The target is the Tol-pal system-associated acyl-CoA thioesterase from Alphaproteobacteria.

Target sequence: MSGFGWPVRIYWEATDAAGMVYHGAYPGIFEQARVEWMRHLGFDQAHRDGNVTGFFAVKCLQIDYKRPLLLDQQVVVTCCVSSSGASRLILAQNIMHEGQQMAEAMVSLAWLDAMRKKPIRMPSNLKQKLQEQ

Starting nanobody, numbered sequentially along the chain: QVQLQESGGGLVQAGGSLRLSCAASGSLSRIINTGWYRQAPGKEREFVATIFGNGVAEYADSVKGRFTISRDNAKNTVYLQMNSLKPEDTAVYYCAVLRNRGGGSRSNVKYWGQGTQVTVSS

Predicted complex (target, then binder):
Amino acid sequence: MSGFGWPVRIYWEATDAAGMVYHGAYPGIFEQARVEWMRHLGFDQAHRDGNVTGFFAVKCLQIDYKRPLLLDQQVVVTCCVSSSGASRLILAQNIMHEGQQMAEAMVSLAWLDAMRKKPIRMPSNLKQKLQEQ
Amino acid sequence: QVQLQESGGGLVQAGGSLRLSCAASGSLSRIINTGWYRQAPGKEREFVATIFGNGVAEYADSVKGRFTISRDNAKNTVYLQMNSLKPEDTAVYYCAVLRNRGGGSRSNVKYWGQGTQVTVSS
């Protein structure tokens, strides 16, 4: 399902003295949405049953800042699959507020083996879910 | 191509309710991030509400608490329930399918509907 959105309220901790979100805080805001997106797909970050052999690591994050985010705004952070391969995933993410695009990101992710920290093929069930997006 | 068909507009007295519908046809699996916008005579088109693929919704401040956006995936249809209508809500209401970021487009709307008139009399 493309078009996943995650509501985020802008708190003081993300803002500078002018009440605007500090540019260095944006990666965390985008990551929070990716974590919830993976949970929505049935893949949480806890390795509770031993079935998880890997995890996504960010290889590249590219952010365009379009409009400032302000203290106490409630925004929606989106996740959409742009492309996927055997061990690589590219996501497009947006921060939306009142119908306007406030920021956008392209995120390159690699699926790594949990023990060796090297790229490996995604599990087939994960790859299938990503292809359905 | 996706075609968007709005319905449910009309004349209603202040304080009344209307339910707008937006149905998609053509390449139908594409109703994902869908919004409602409105345009009053002489004014610019303005944001009303968006529903995202997982059901999260966003509203303009002027309609919060009065309007509710929802989706029926089986019918590939998005609804806008409008309660406690005011004369200021009089406008042509447009359904819009929003872009997913993939090419640096400057517009965030991919497809517009033809619009449906809502008139709220005092």

Every structure and outcome here is a computer prediction, and none has been measured in a laboratory.

What happens when the binder takes F52M in CDR2 and R101Y in CDR3? The mutant ranks lower than the starting design. Phe52 lies against the target's Gly5, Val76, Thr78 and Met96, whereas methionine keeps only Gly5. Tyr101 retains arginine's contact with target Ala92 and adds Glu104 and Met106. Losing a broad ring on the target's strands may outweigh that gain, but the substitutions are not tested separately. The starting sequence remains the working design.

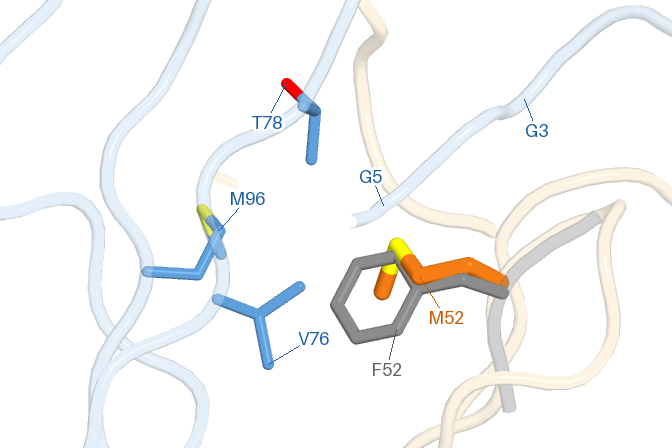
F52M near target Gly5, Val76, Thr78 and Met96, with the old side chain gray, the new one orange and the target's residues blue. The close-ups each come from a single predicted structure, whose polar contacts are dashed; the text counts only contacts that most of the models share.

How about N54Q in CDR2, paired with R101I? This mutant scores below the working design. Gln54, like asparagine, touches target Phe4 and hydrogen-bonds to the backbone of Gly5, while Ile101 still meets target Ala92. The binder's Gly102 even gains a hydrogen bond to target Glu104, so the contacts do not explain the drop.

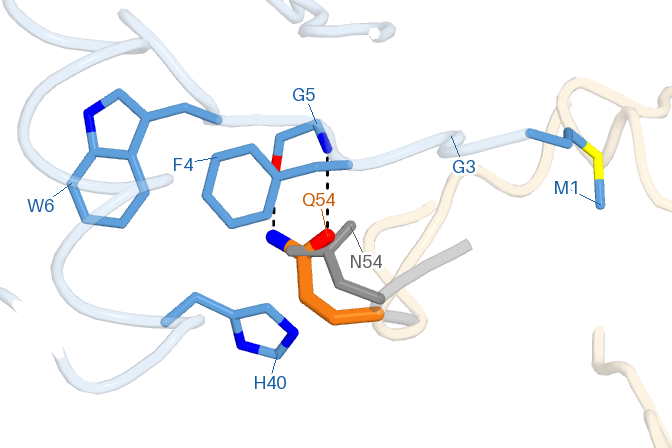
N54Q beside target Gly3, Phe4 and Gly5.

What does an aromatic ring do in CDR3, with N100F? The mutant ranks about level with the working design. Asn100 touches target Cys80, while phenylalanine lies against Thr78, Asn94 and Met96 instead. Meanwhile the binder's Phe52 loses target Met96, and its Asn108 loses a hydrogen bond to the backbone of target Gly99. Gains and losses appear to cancel, and the substitution is left behind.

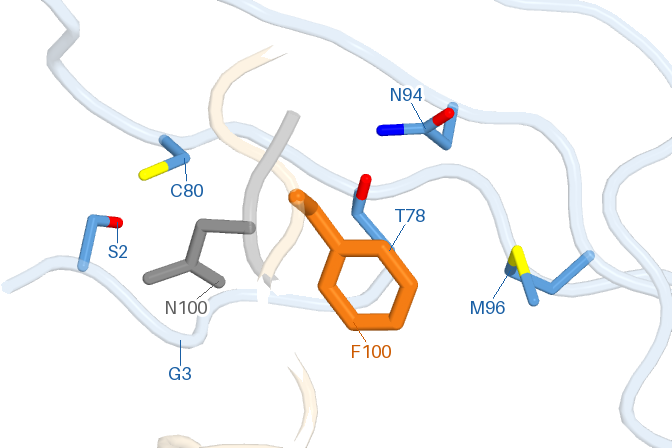
N100F among target Thr78, Cys80, Asn94 and Met96.

Do two conservative CDR3 substitutions, S105T and K110R, make a difference? Together they are predicted to be harmless, but no help. Neither Ser105 nor Lys110 has a lasting contact with the target. Thr105 only grazes target Lys66, and Arg110 finds no regular partner, so the interface has little reason to change. Neither is kept.

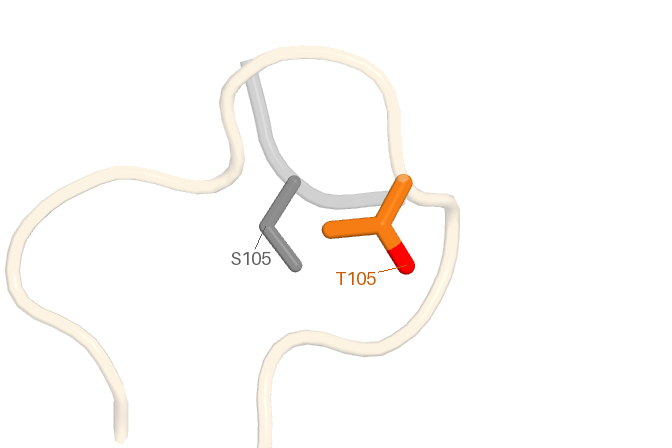
S105T, with the old binder overlaid on the new pose and no target residue near enough to draw.

And S105T by itself? Again the ranking hardly moves. Neither serine nor threonine engages the target consistently here, so the extra methyl group presumably has nothing to act on. Ser105 stays.

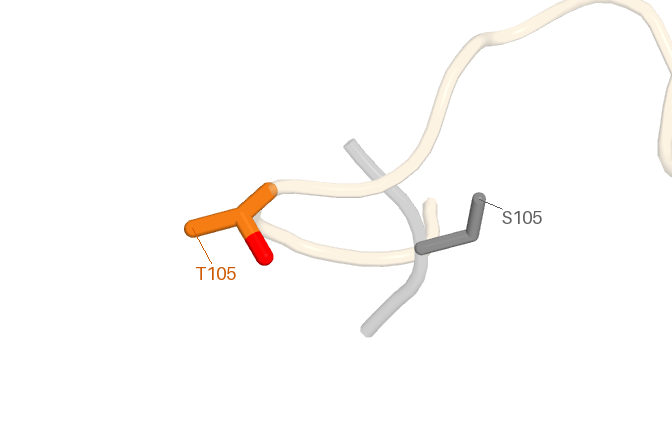
S105T alone, with the old binder overlaid on the new pose and no target residue close enough to show.

What if the ring in CDR2 gives way to an amide, F52Q? This mutant is expected to be a much weaker binder. The model can no longer place it on the target with confidence, so there are no new contacts to read. Phe52 covers a largely nonpolar patch made of target Gly5, Val76, Thr78 and Met96. A flexible, polar side chain probably cannot replace that flat hydrophobic face, and phenylalanine stays.

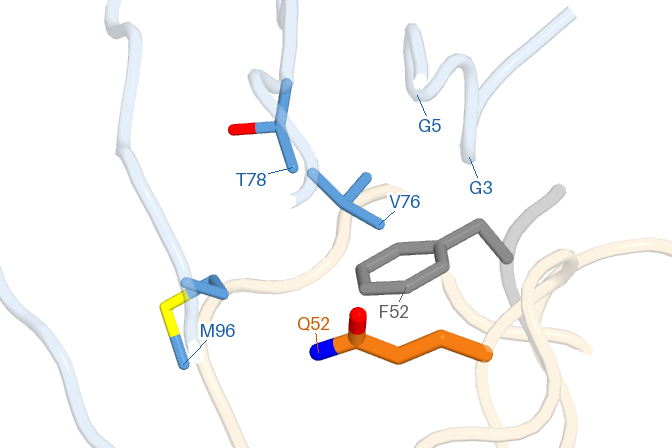
F52Q with target Gly5, Val76, Thr78 and Met96.

How does a branched aliphatic side chain fare in CDR3, with N100L? It is predicted to stabilize the complex. Leucine keeps asparagine's contact with target Cys80, adds Thr78, and forms a hydrogen bond from its backbone to target Asn94. It is close to asparagine in shape but hydrophobic, which plausibly suits the surface around the cysteine. Hydrophobicity alone seems insufficient, since the bulkier phenylalanine leaves Cys80 and brings no benefit. This mutant becomes the working design.

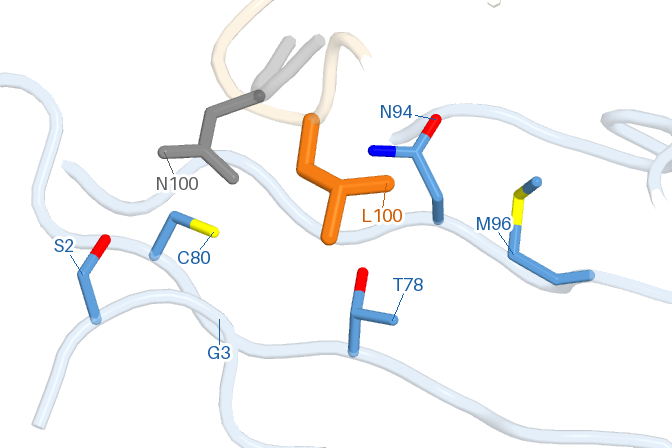
N100L near target Thr78, Cys80 and Asn94.

What comes of combining N33F in CDR1 with K110R? The mutant ranks higher than the working design. Asn33 touches target Gly3, but Phe33 rests on Met96, a natural partner for an aromatic ring. Arg110 now hydrogen-bonds to the backbone of target Gly99, which lysine does not.

The pose also shifts. The binder's Arg30 gains a backbone hydrogen bond to target Ser2 and a contact with Cys80, and its Ile31 meets target Met1. In exchange, the bonds from binder Leu100 to target Asn94 and from binder Asn108 to target Gly99 disappear. K110R shows no benefit in its earlier pairing, but the background differs and N33F is never tested alone, so the credit belongs to the pair. Both are carried forward.

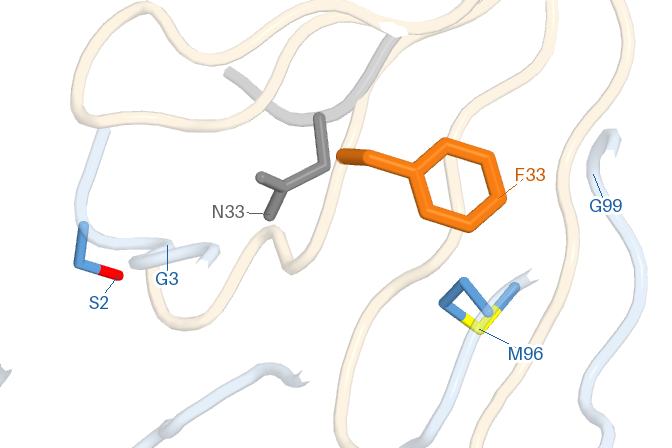
N33F with target Ser2, Gly3, Met96 and Gly99.

What does F52L do in this new setting? It is predicted to be harmful. Leucine keeps target Gly5, Val76 and Thr78 and adds Phe4, but falls short of Met96. Farther away, the binder's Arg30 leaves target Cys80, and its Gly103 and Gly104 lose the backbone-to-backbone hydrogen bonds they make with target Ser82 in the working design. The smaller side chain may seat the whole nanobody differently, even though it is hydrophobic.

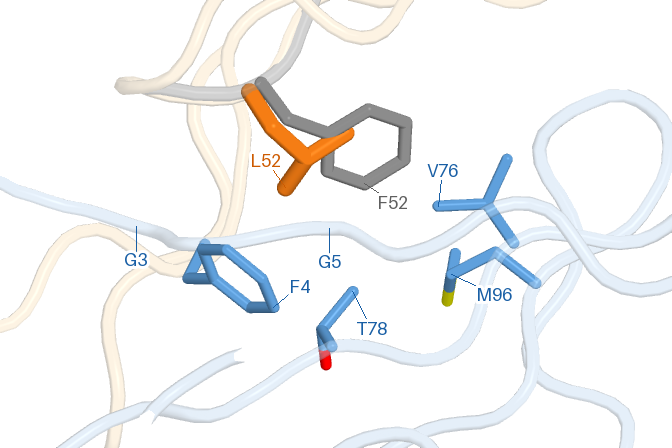
F52L among target Phe4, Gly5, Val76, Thr78 and Met96.

What about adding a side chain in CDR3, with G104L? The mutant scores below the working design. Gly104 hydrogen-bonds to target Ser82 through its backbone, whereas leucine gives that up and merely brushes target Met106. The binder's Gly103 also loses Ser82, and its Arg30 loses target Ser2, although its Asn108 gains a bond to target Asn94. Glycine probably lets the loop bend and approach the strand in a way that leucine cannot.

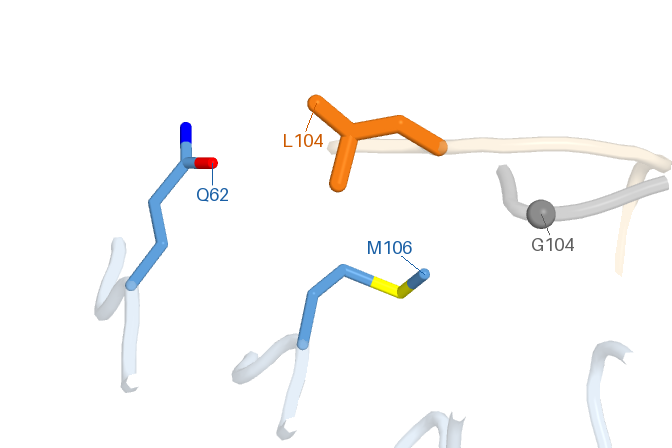
G104L near target Gln62 and Met106, with the old binder overlaid on the new pose.

Does it matter if two arginines become tyrosines, R30Y in CDR1 and R106Y in CDR3? The mutant scores about the same as the working design. Tyr30 trades arginine's contacts with target Ser2 and Cys80 for Ser82. Tyr106 keeps target Met106, adds Glu104 and hydrogen-bonds to Gln62. The binder's Asn108 also gains hydrogen bonds, but its Ile31 loses target Met1 and its Gly103 loses Ser82. This looks like an even exchange, and both arginines stay.

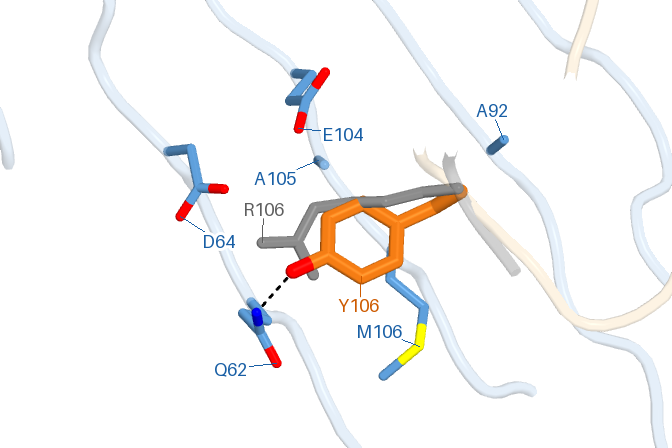
R106Y near target Gln62, Glu104 and Met106.

What is the effect of larger side chains, F52W in CDR2 and L98F in CDR3? The pair is predicted to destabilize the complex. Trp52 keeps all of phenylalanine's partners and adds target Phe4. Leu98, however, sits against target Met96 and Gln101, while Phe98 only skims them and Asn94. The bonds from binder Arg30 to target Ser2 and from binder Gly103 to target Ser82 are lost too. Extra bulk may disturb the fit, though either ring could be responsible.

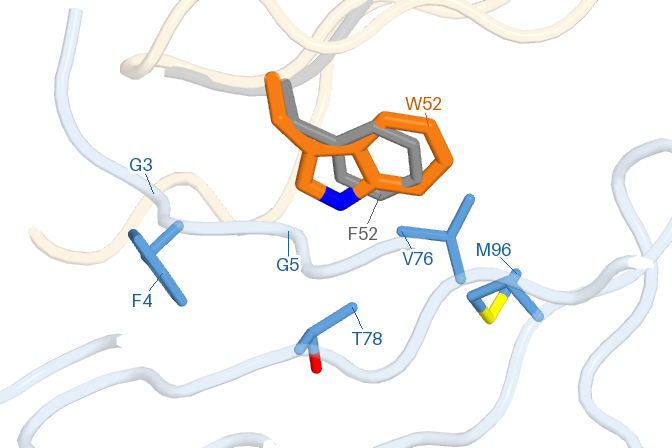
F52W among target Phe4, Gly5, Val76, Thr78 and Met96.

How does CDR2 respond to N54F together with E58Q? This mutant ranks far lower than the working design. Asn54 hydrogen-bonds to the backbones of target Gly3 and Gly5. Phenylalanine makes neither bond, touching Phe4 and His40 instead. Gln58 keeps glutamate's bond to the backbone of target Glu98, and swaps His97 for Val76 and a bond to the backbone of Gln74. The binder's Arg30 also loses target Ser2, and its Gly103 and Gly104 lose their backbone pairing with Ser82. The missing bonds at position 54 are a likely cause, but E58Q may contribute.

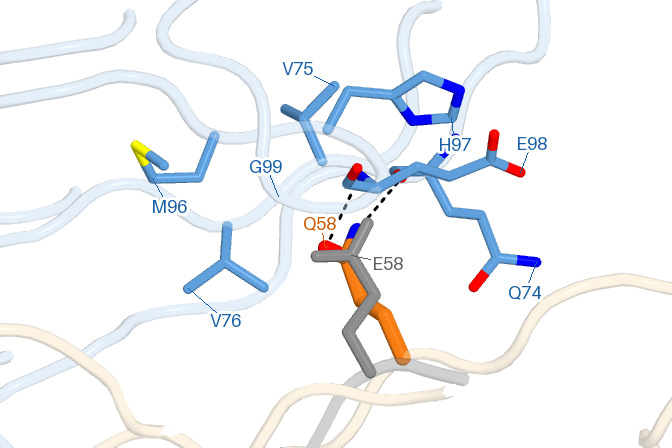
E58Q near target Gln74, Val76, His97 and Glu98.

What follows from changing backbone flexibility with R30P and G104S? The mutant is expected to bind more weakly. Pro30 still touches target Cys80 but loses the backbone hydrogen bond to Ser2. Ser104 has no persistent target contact, and its neighbors Gly103 and Ser105 also let go of target Ser82. New bonds from the binder's Asn108 to target Asn94 and Glu104 do not appear to compensate. Together with G104L, this suggests that even a small side chain disrupts the loop, although the proline may share the blame.

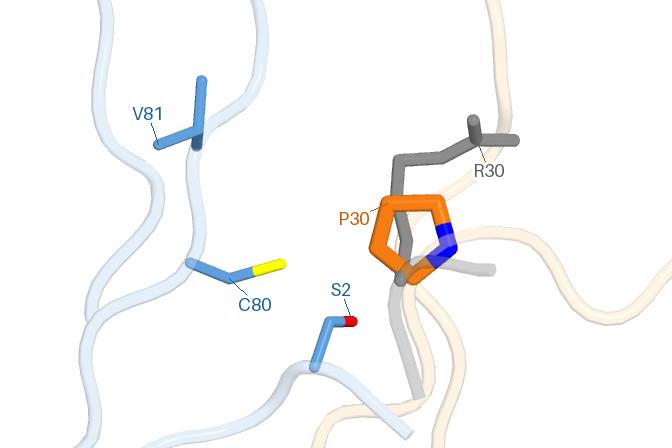
R30P beside target Ser2, Cys80 and Val81.

Where do I31L in CDR1 and F52I in CDR2 leave the design? They score below the working design. Ile31 touches target Met1 and pairs its backbone with Gly3, while Leu31 holds on to neither. Ile52 keeps target Gly5 and Thr78 and gains Gly3 and Phe4, but loses Val76 and Met96. The pose shifts, rearranging the CDR1 contacts and restoring the bond from binder Leu100 to target Asn94. The result fits a preference for phenylalanine at position 52, but cannot separate that from the loss at position 31.

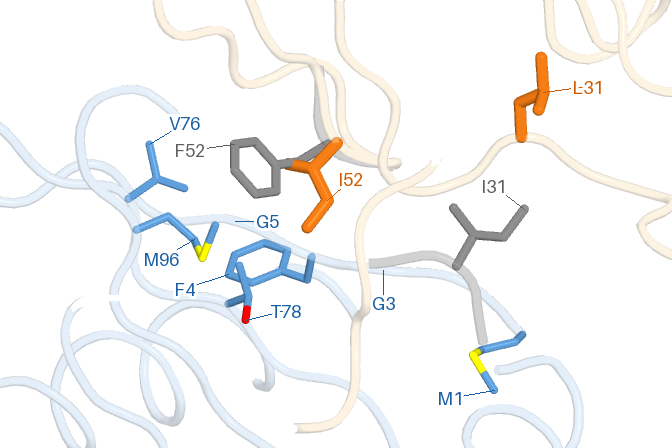
F52I and I31L with target Met1, Gly3, Gly5, Val76, Thr78 and Met96.

How much does it matter if an amide becomes an acid, with N54D? The substitution is predicted to destabilize the complex severely. Aspartate still touches target Phe4, but the hydrogen bonds to Gly3 and Gly5 vanish. The binder's Phe52 also loses target Gly5, its Arg30 loses Ser2 and its Gly103 loses Ser82. Aspartate has nearly the shape of asparagine, yet its charged side chain cannot donate a hydrogen bond to a backbone carbonyl, which probably explains the damage. Glutamine keeps the Gly5 bond and its mutant still ranks lower, so length may matter too, though R101I clouds that comparison.

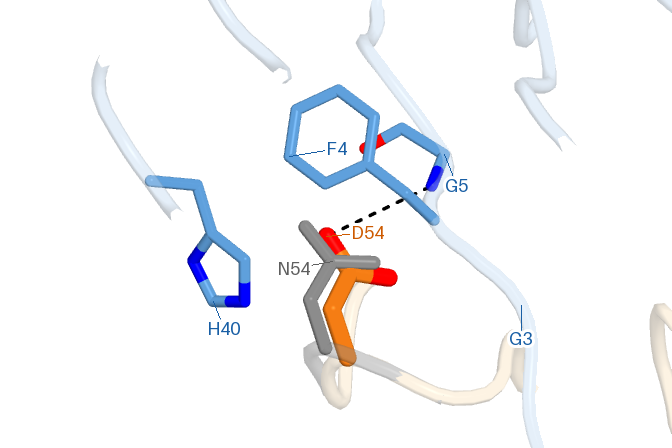
N54D beside target Gly3, Phe4, Gly5 and His40.

What does R106Y do on its own? The ranking is essentially unchanged. Arginine touches only target Met106, while tyrosine also spreads over Gln62, Ala92, Glu104 and Ala105 and hydrogen-bonds to Gln62. The binder's Gly104, however, loses its backbone pairing with target Ser82, which may offset the broader contact. Arg106 stays.

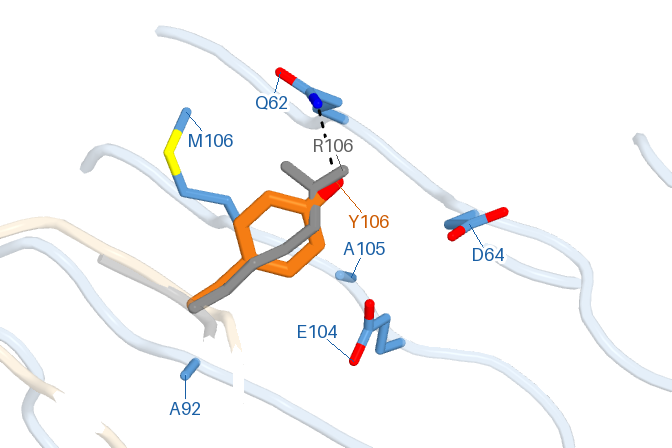
R106Y among target Gln62, Ala92, Glu104, Ala105 and Met106.

The best design overall carries N33F, N100L and K110R. It ranks far higher than the start, and its interface is predicted with confidence.

Final sequence: QVQLQESGGGLVQAGGSLRLSCAASGSLSRIIFTGWYRQAPGKEREFVATIFGNGVAEYADSVKGRFTISRDNAKNTVYLQMNSLKPEDTAVYYCAVLRLRGGGSRSNVRYWGQGTQVTVSS

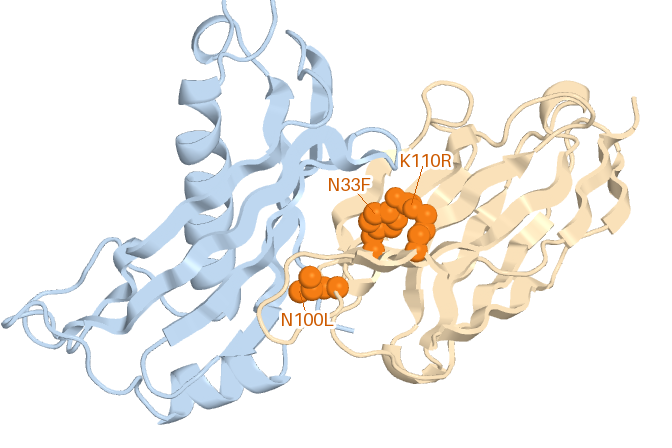
The whole final complex, with the target pale blue, the binder pale orange and the side chains that differ from the start as orange spheres.

So what does this target want from a binder? The predictions favor well-fitted hydrophobic side chains on its strands. Binder Phe52 covers target Gly5, Val76, Thr78 and Met96, and every mutant that replaces it ranks lower. Leucine suits binder position 100, where it ends up against target Cys80, Ser82 and Ala92. Phe33 on target Met96 and Arg110 bonded to the backbone of target Gly99 are favored as a pair.

The predictions also favor hydrogen bonds along the target's backbone. Binder Asn54 supplies a short, neutral amide beside target Gly3 and Gly5, CDR1 follows the target's N-terminus, and binder Gly103 and Gly104 pair with target Ser82. Binder position 106 tolerates arginine or tyrosine, and position 105 takes serine or threonine in the starting design.

The changes to avoid are a polar or smaller residue at binder position 52, an acid or probably a ring at 54, and a side chain at 104. Added contacts are no guarantee of predicted benefit, especially when they come at the cost of those backbone bonds.